# A Minibinder Against a Flammeovirgaceae ATP-Dependent Zinc Protease

The starting design was a 93-residue minibinder set against an ATP-dependent zinc protease from Flammeovirgaceae, or possibly one domain of it. All structures and binding effects described here were computed, not measured.

Target: MKKVTRKAEKVLIGSTDHVDIPQLHLQDIACKIDTGAETSAIHCHKVKLIEREGQELICFELLDPEHRQYNGKVFTTSNFKERKVKNTSGSAEYRYVITAEVVIFGKAYTTEFTLADRERMKFPILLGKRLLKKNFLVDVSKDNLSFKQKNNHDSEK

Starting binder: QREEEENEIVEEEVREFRIGPNRTLRGRRIRRRSGRLEIIFELLERSDDGELLIAISQEEYRERGESDEEFDERFEREFEERVEYYERLRRQQ

Backbone model:
């Protein structure tokens, strides 16, 4: 007997949530599920390139001073990429990209994050299509599905 | 030369927690000759060559009004908080 089986369904995620990025010591940080963006982004402050002992490093602070979880602590890493963004207006713009894990529904997903040193972001974390494509179905009518599950899960042994 | 002497590490306490075969959390509590106290948390990851290298680090300094004893307690607390988080994450898999 032959049976056509449907592929495993993607995990349902809402339009916003709260997630962790353990390598950056972020827990329950607000994020937007950004189906209009190809890559994910992290709101950063004072992003700069430095050289230390012949090695290029980037330094950055997370979030901005107005955010509740801002603490002014400085991260440094040599594990970054530069991504050139074309600007048909006549200049190239470089953006720094790191790879980190984001924890959603208790599972760690490795993805790239552009370090966004911008004036203001409504959400400190944007989760883009590269992460979403094979893992999630987005229900724009829902929020905090992962966060709610995390809190309910903690009530059980 | 004097600057190099002032930056010399004269006390160091190291704590480590193995997150997995390829990743280790390292906390360092440092006093330099100048008297400056620092905490450095490092995430070490195994490279393609098999070496355990610093993937990312975070530096902290003594806060205003914080005693040496309070600073040491903060180092221990913050390291243990990170360990507890990774232990929780491991159990959820």
């Amino acid at each position: 007997m032959k049976k056509v089986t449907r592929k495993a369904e993607k995990v349902l995620i809402g339009s916003t949530d709260h997630v962790d990025i353990p390598q950056l010591h972020l827990q329950d940080i607000a994020c937007k599920i950004d189906t209009g963006a190809e890559t994910s982004a992290i709101h950063c402050h004072k992003v700069k390139l430095i050289e230390r002992e012949g090695q290029e490093l980037i330094c950055f602070e997370l979030l901005d001073p107005e955010h509740r979880q801002y603490n002014g602590k400085v991260f440094t890493t040599s594990n970054f990429k530069e991504r050139k963004v074309k600007n048909t207006s006549g200049s190239a713009e470089y953006r720094y990209v790191i790879t980190a894990e984001v924890v959603i529904f208790g599972k760690a997903y490795t993805t790239e994050f552009t370090l966004a040193d911008r004036e203001r972001m409504k959400f400190p974390i944007l989760l883009g299509k590269r992460l979403l494509k094979k893992n999630f179905l987005v229900d724009v009518s829902k929020d905090n599905l992962s966060f709610k599950q995390k809190n309910n899960h903690d009530s059980e042994k | 030369q004097r600057e190099e002497e002032e930056n010399e590490i004269v006390e160091e306490e190291v704590r480590e927690f193995r997150i997995g075969p390829n990743r280790t959390l390292r906390g360092r509590r440092i006093r330099r000759r100048s008297g400056r106290l620092e905490i450095i948390f490092e995430l070490l990851e195994r490279s393609d060559d098999g070496e355990l290298l610093i993937a990312i680090s975070q530096e902290e300094y003594r806060e205003r009004g914080e005693s040496d004893e309070e600073f040491d307690e903060r180092f221990e607390r913050e390291f243990e908080e990170r360990v507890e988080y990774y232990e929780r994450l491991r159990r959820q898999q």

The binder's fourth strand lay along target residues K73 to T77, joined to them by backbone hydrogen bonds. Its second helix covered target D20, P22, H25, Q27 and V103. Salt bridges linked binder R23 to target E101, and binder E60 and E78 to target K73. Every substitution below was made in the binder.

## Round 1: N22G, A55V, R82I

N22 sat in a loop without lasting target contact, A55 made a backbone hydrogen bond to target T77, and helical R82 lay against target H25 and hydrogen-bonded to it. When binding was modelled, the result was a gain over the start, and this variant became the best design so far.

G22 stayed clear of the target, V55 kept the backbone bond, and both I82 and binder F41 rested on target H25. A more hydrophobic surround may have suited that histidine, though no substitution was tested alone.

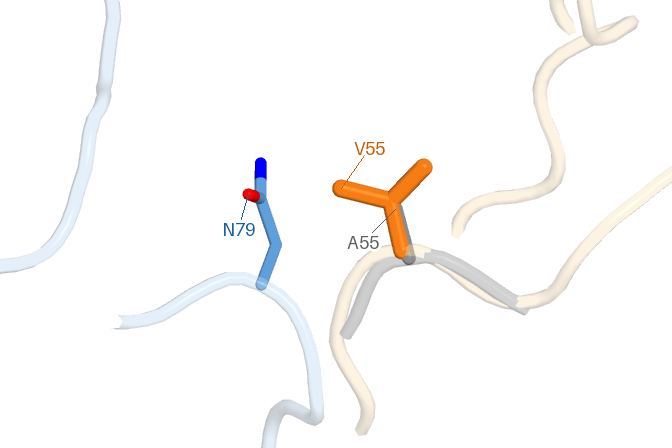
A55V is shown near target N79, with the old side chain gray, the new one orange and target residues blue. Each close-up shows one of several predicted models, with close polar atoms joined by dashes; a bond that most other predictions lack is treated as absent in the text.

## Round 2: S57L, Q58T, Q92R

S57 paired its backbone with target T76, Q58 hydrogen-bonded to target H25 while touching K73 and F75, and Q92 grazed target G106. In this binder, the substitutions left predicted binding about the same and were not kept.

The backbone pairing survived, and T58 touched the same residues without the hydrogen bond. Binder I56 shifted from target F75 and T77 to Q23, and binder E59 lost a salt bridge to target R52, suggesting some tolerance for rearrangement.

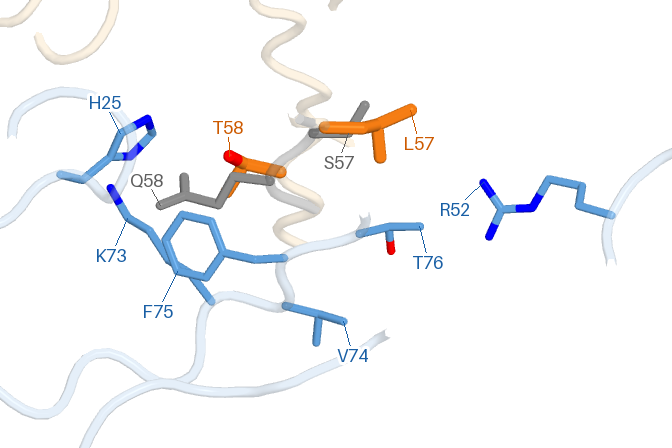
Q58T and S57L are shown with target H25, R52 and K73 to T76.

## Round 3: E59R

E59 formed a salt bridge with target R52 and a backbone hydrogen bond with target V74. With E59R included, the binder was expected to fall far short of the best design so far.

No reliable bound arrangement emerged. The charge reversal probably turned attraction to target R52 into repulsion.

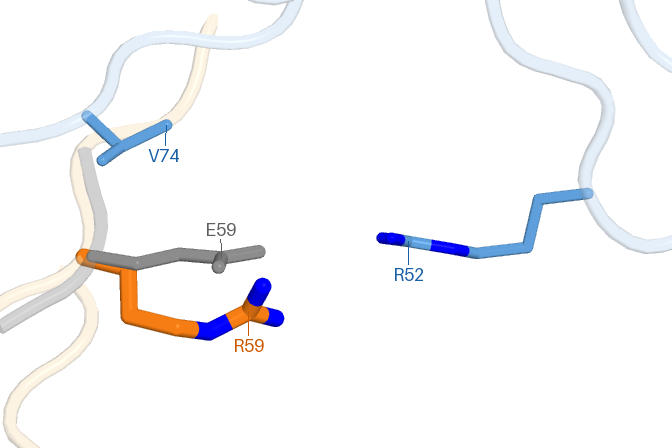
E59R is shown with target R52 and V74.

## Round 4: R23N, I82L, Y85V

R23 paired with target E101, I82 touched target H25, and Y85 hydrogen-bonded to target D20 while covering P22 and Q27. The computed verdict was binding greatly weakened relative to the best design so far.

The variant could not be placed with confidence. Valine lacks tyrosine's reach and hydroxyl, a plausible cost, but the other changes may have contributed.

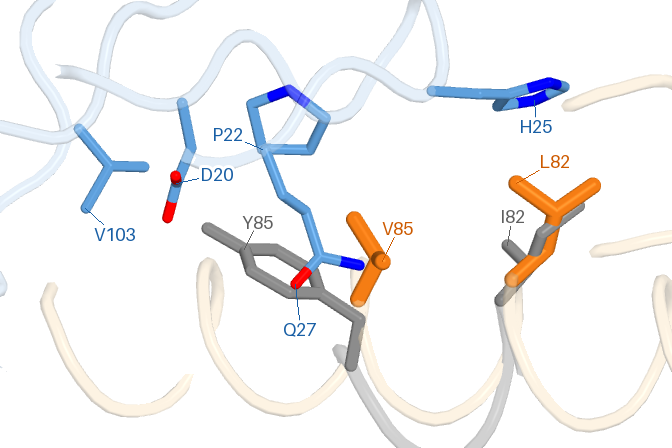
Y85V and I82L, laid onto the earlier design's pose, are shown with target D20, P22, H25, Q27 and V103.

## Round 5: R23K, I82Y, Y86V

R23 and I82 met target E101 and H25, respectively, and Y86 leaned on target P22. Judged against the best design so far, the variant's predicted hold was much looser.

Its position on the target was uncertain. Since lysine preserved the charge, crowding at position 82 or loss of the ring at 86 seemed likelier causes.

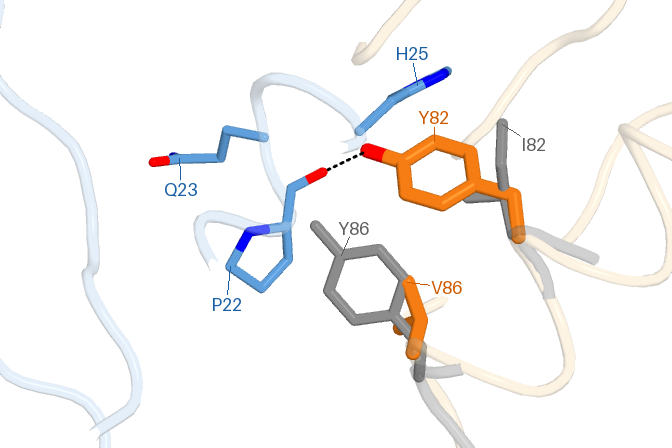
I82Y and Y86V are shown with target P22, Q23 and H25.

## Round 6: Q58Y

Q58 nestled among target H25, K73 and F75, hydrogen-bonding to the histidine. Its replacement was predicted to destabilize binding.

Y58 kept these contacts, but binder F41 left target H25, and the salt bridges from binder E59 and E78 disappeared. The larger ring may have disturbed its neighbours.

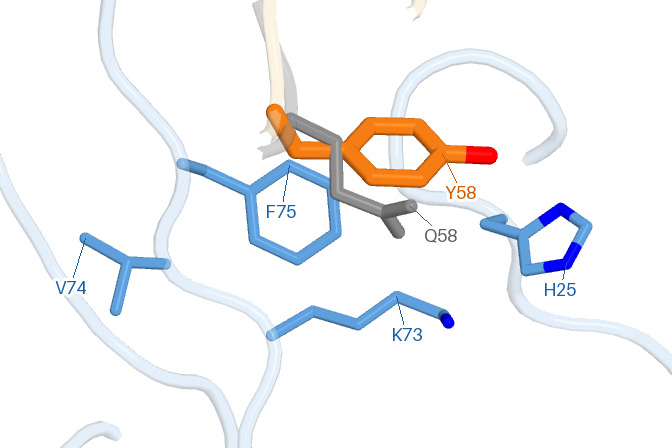
Q58Y is shown with target H25, K73, V74 and F75.

## Round 7: R23H, L43F, Y86F

R23 bridged to target E101, while L43 and Y86 touched target Q23 and P22, respectively. Modelling of this variant's binding gave near parity with the best design so far, which was retained.

Both phenylalanines preserved their predecessors' contacts, so the hydroxyl at 86 appeared dispensable. H23 only brushed target E101, and binder E45 came near that like charge. Binder I56 moved to target Q23 and L24, and binder Q58 lost its hydrogen bond. These changes were either cheap or offset one another.

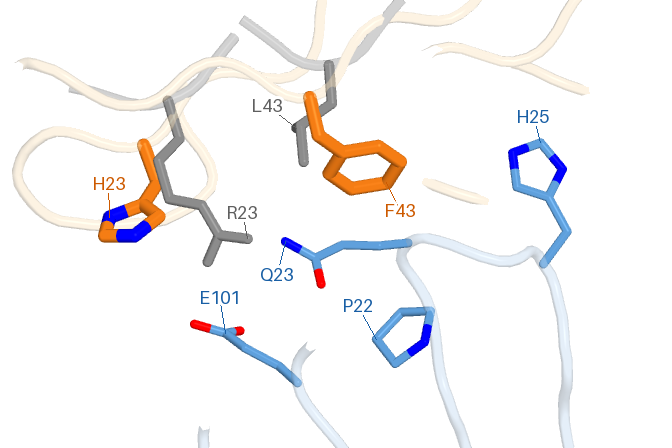
L43F and R23H are shown with target P22, Q23, H25 and E101.

## Round 8: E59I, E60Y, E78Y

E59 formed a salt bridge with target R52, as E60 and E78 did with target K73. Together, the substitutions sharply reduced predicted binding.

I59 touched target V74, Y60 touched target K73, and both tyrosines reached target H25, which binder F41 no longer met. The new contacts apparently could not replace charge pairing with this basic patch.

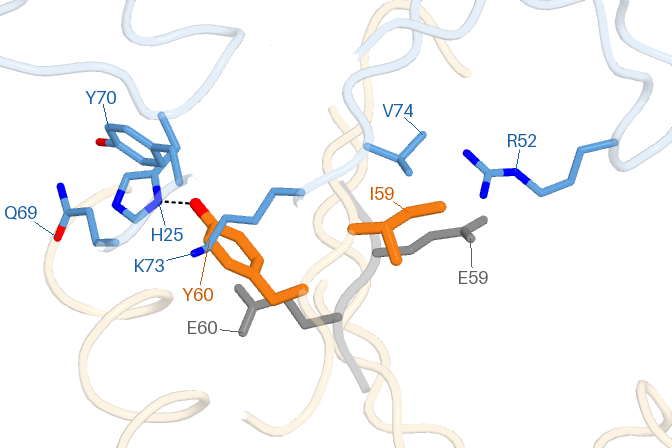
E59I and E60Y are shown with target H25, R52, Q69, Y70, K73 and V74.

## Round 9: Q92R

Q92, at the end of the second helix, lightly touched target G106. With arginine there, the binder was expected to track the best design so far closely, and the change was not adopted.

R92 reached target H153 and formed a salt bridge with D154. Both lie near the target's chain end, where mobility may make contacts worth little.

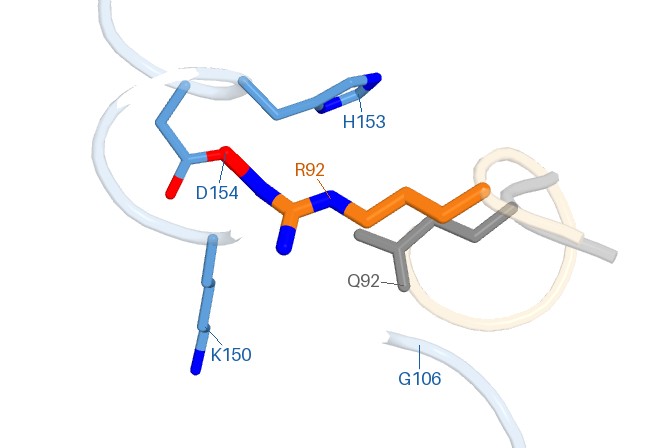
Q92R is shown with target G106, K150, H153 and D154.

## Round 10: E45K

E45, in the third strand, made only glancing contact with target Q23. Predicted binding was essentially unchanged, and the substitution was set aside.

K45 found no lasting partner, suggesting that charge mattered little at this peripheral position.

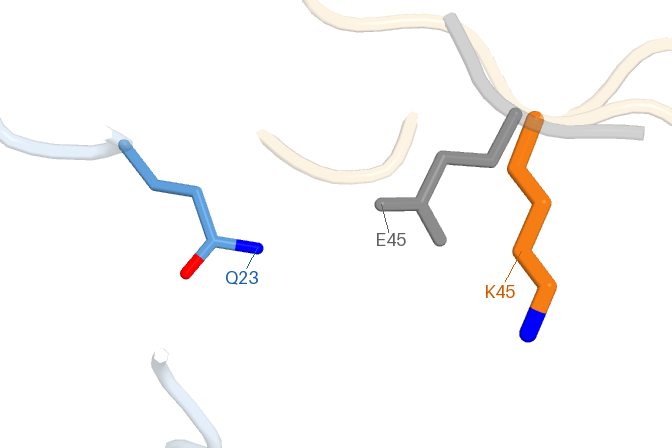
E45K is shown with target Q23.

## Round 11: S57F

S57 was paired through its backbone with target T76. Against the best design so far, the variant's computed grip was looser.

F57 kept the pairing and added side-chain contact with target T76, but binder Q58 lost its hydrogen bond to target H25. That bond also vanished in rounds 2 and 7 without a net penalty, so the contacts did not fully explain the result.

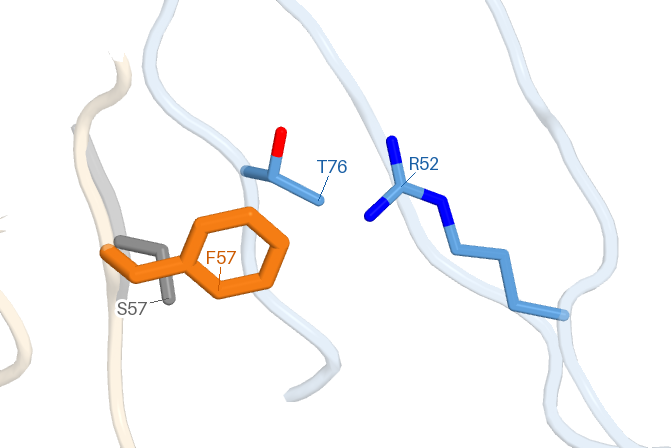
S57F is shown with target R52 and T76.

## Round 12: S57Y, E60Y, R88Y

S57 paired with target T76, E60 bridged to target K73, and R88 skimmed target Q27. The set was predicted to be strongly destabilizing for binding.

Y57 lost the backbone pairing, neither Y60 nor Y88 held a target contact, and binder I56 left target F75 and T77. The fourth strand seemed to have pulled away, perhaps through added bulk and lost charge.

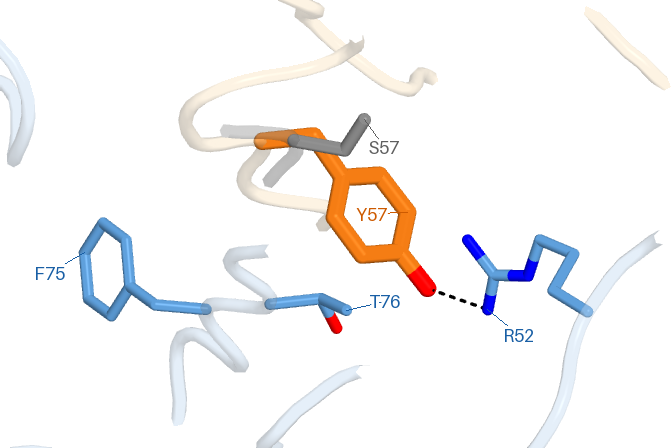
S57Y is shown with target R52, F75 and T76.

## Round 13: F41M, I56D, L89F

F41 rested on target H25, I56 on target F75 and T77, and L89 on target V103. The modelled result was a large loss relative to the best design so far.

No dependable complex was obtained. Placing aspartate against a largely nonpolar surface was probably costly, although its effect was not isolated.

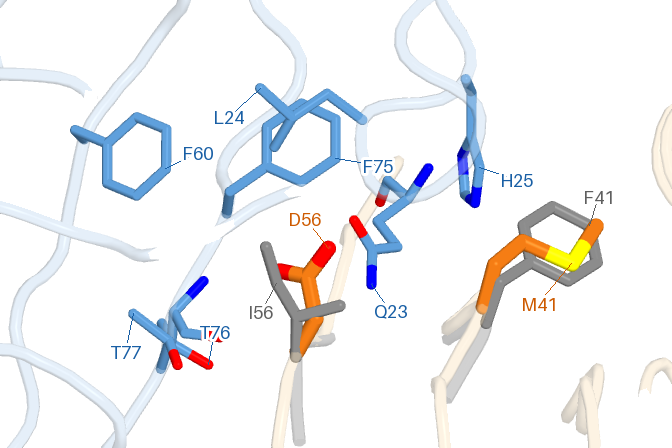
I56D and F41M, laid onto the earlier design's pose, are shown with target Q23 to H25, F60 and F75 to T77.

## Round 14: R23V, V55I, E78Q

R23 and E78 formed salt bridges with target E101 and K73, respectively, and V55 made a backbone bond to target T77. In this binder, the substitutions reduced predicted binding.

I55 kept its bond, but V23 lost contact and Q78 scarcely reached target K73. The lost charge pairs offered the simplest explanation.

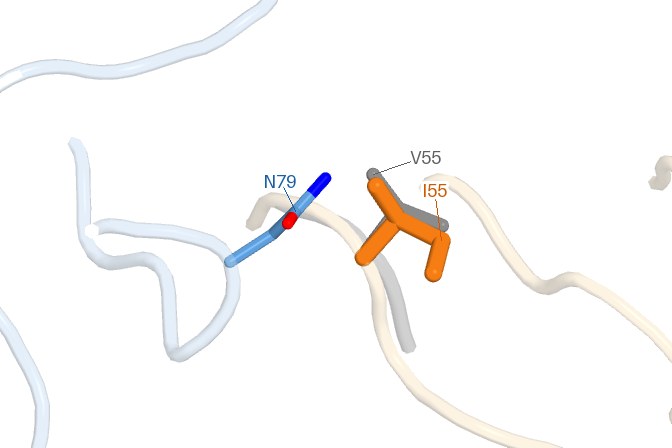
V55I is shown near target N79.

## Round 15: E60D

E60 lay against target K73 and formed a salt bridge with it. With E60D included, the binder was expected to outbind the best design so far, and it took that design's place.

D60 kept both interactions, while binder R74 came close to the like-charged target K73. The shorter side chain may have held the salt bridge with less loss of flexibility, but the contacts showed no clear cause.

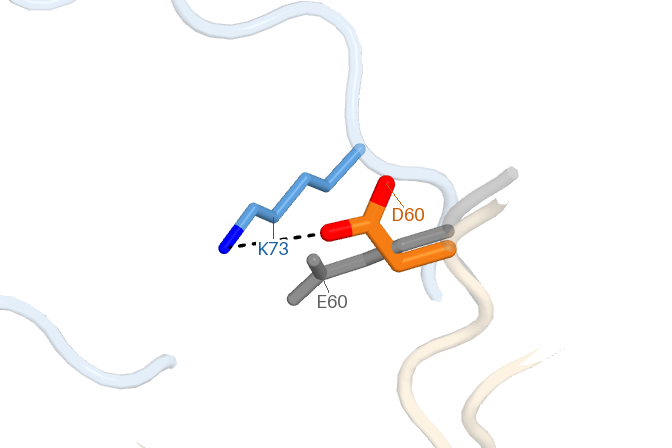
E60D is shown with target K73.

## Round 16: R23P, V55Q, Q93D

R23 paired with target E101, V55 bonded through its backbone to target T77, and terminal Q93 brushed target G106 to A108. The computed verdict was much weaker binding than the best design so far.

P23 lost contact, Q55 kept the backbone bond, and D93 grazed only target G106. Proline, which lacks a backbone NH, may also have disrupted the binder's second strand.

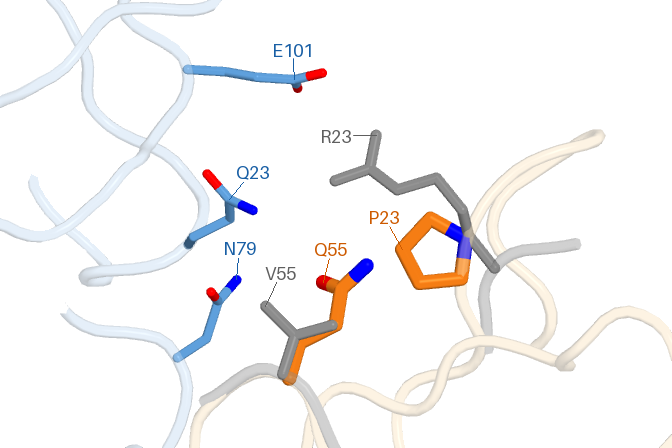
V55Q and R23P are shown with target Q23, N79 and E101.

## Round 17: E59M, Y85W, Y86M

E59 bridged to target R52, Y85 hydrogen-bonded to target D20, and both Y85 and Y86 touched target P22. Judged against the best design so far, the predicted hold was far looser.

W85 spread onto target H25 and L26, and M86 still met target P22. However, the bonds to target D20 and R52 were gone, as was binder D60's salt bridge with target K73. Wider contact apparently did not repay these polar losses.

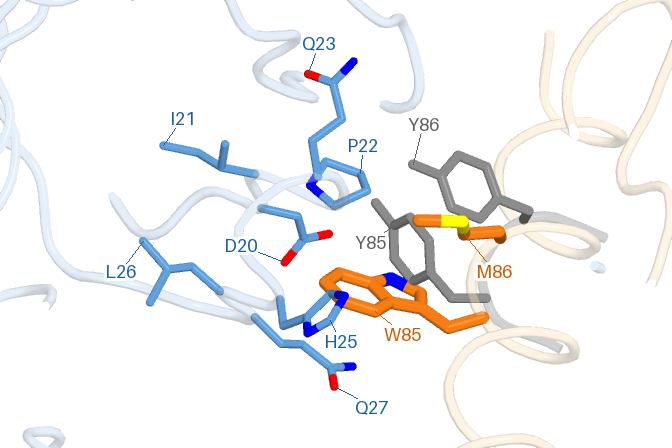
Y85W and Y86M are shown with target D20 to Q23 and H25 to Q27.

## The resulting design

The best design overall came from round 15 and carried N22G, A55V, E60D and R82I. Its interface was modelled with confidence, and its predicted binding was far better than the start's.

Final binder: QREEEENEIVEEEVREFRIGPGRTLRGRRIRRRSGRLEIIFELLERSDDGELLIVISQEDYRERGESDEEFDERFEREFEEIVEYYERLRRQQ

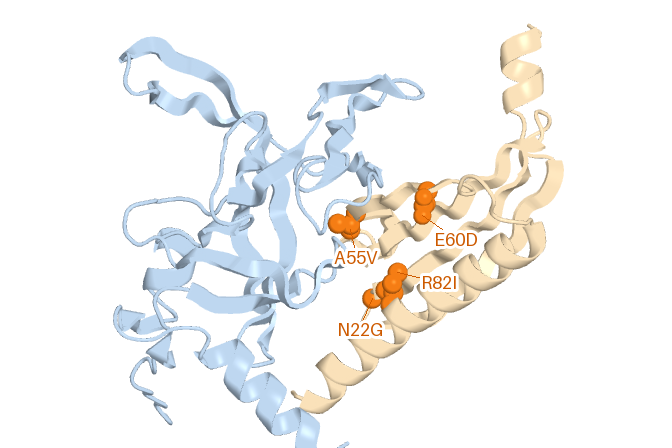
The final complex is shown with the target pale blue, the binder pale orange and side chains that differ from the start as orange spheres.

## What the target wants

The predictions favored a binder strand paired with target V74 to T77, with hydrophobic I56 against target F75 and T77 and no aromatic bulk at binder positions 57 or 58. They favored acids facing the target's basic patch: binder E59 for target R52, and binder D60 and E78 for target K73.

Around target H25, the preferred design placed F41, Q58 and I82. Along the helix, the predictions favored Y85 for target D20, an aromatic ring at 86 for target P22, and L89 for target V103, though these preferences came only from combined substitutions. Binder R23 complemented target E101 but appeared replaceable in one combination.

Charge changes at binder positions 45 and 92 brought no predicted benefit. The predictions argued against a positive charge facing target R52, an acid at binder position 56, and trading well-matched polar partners for larger contact surfaces.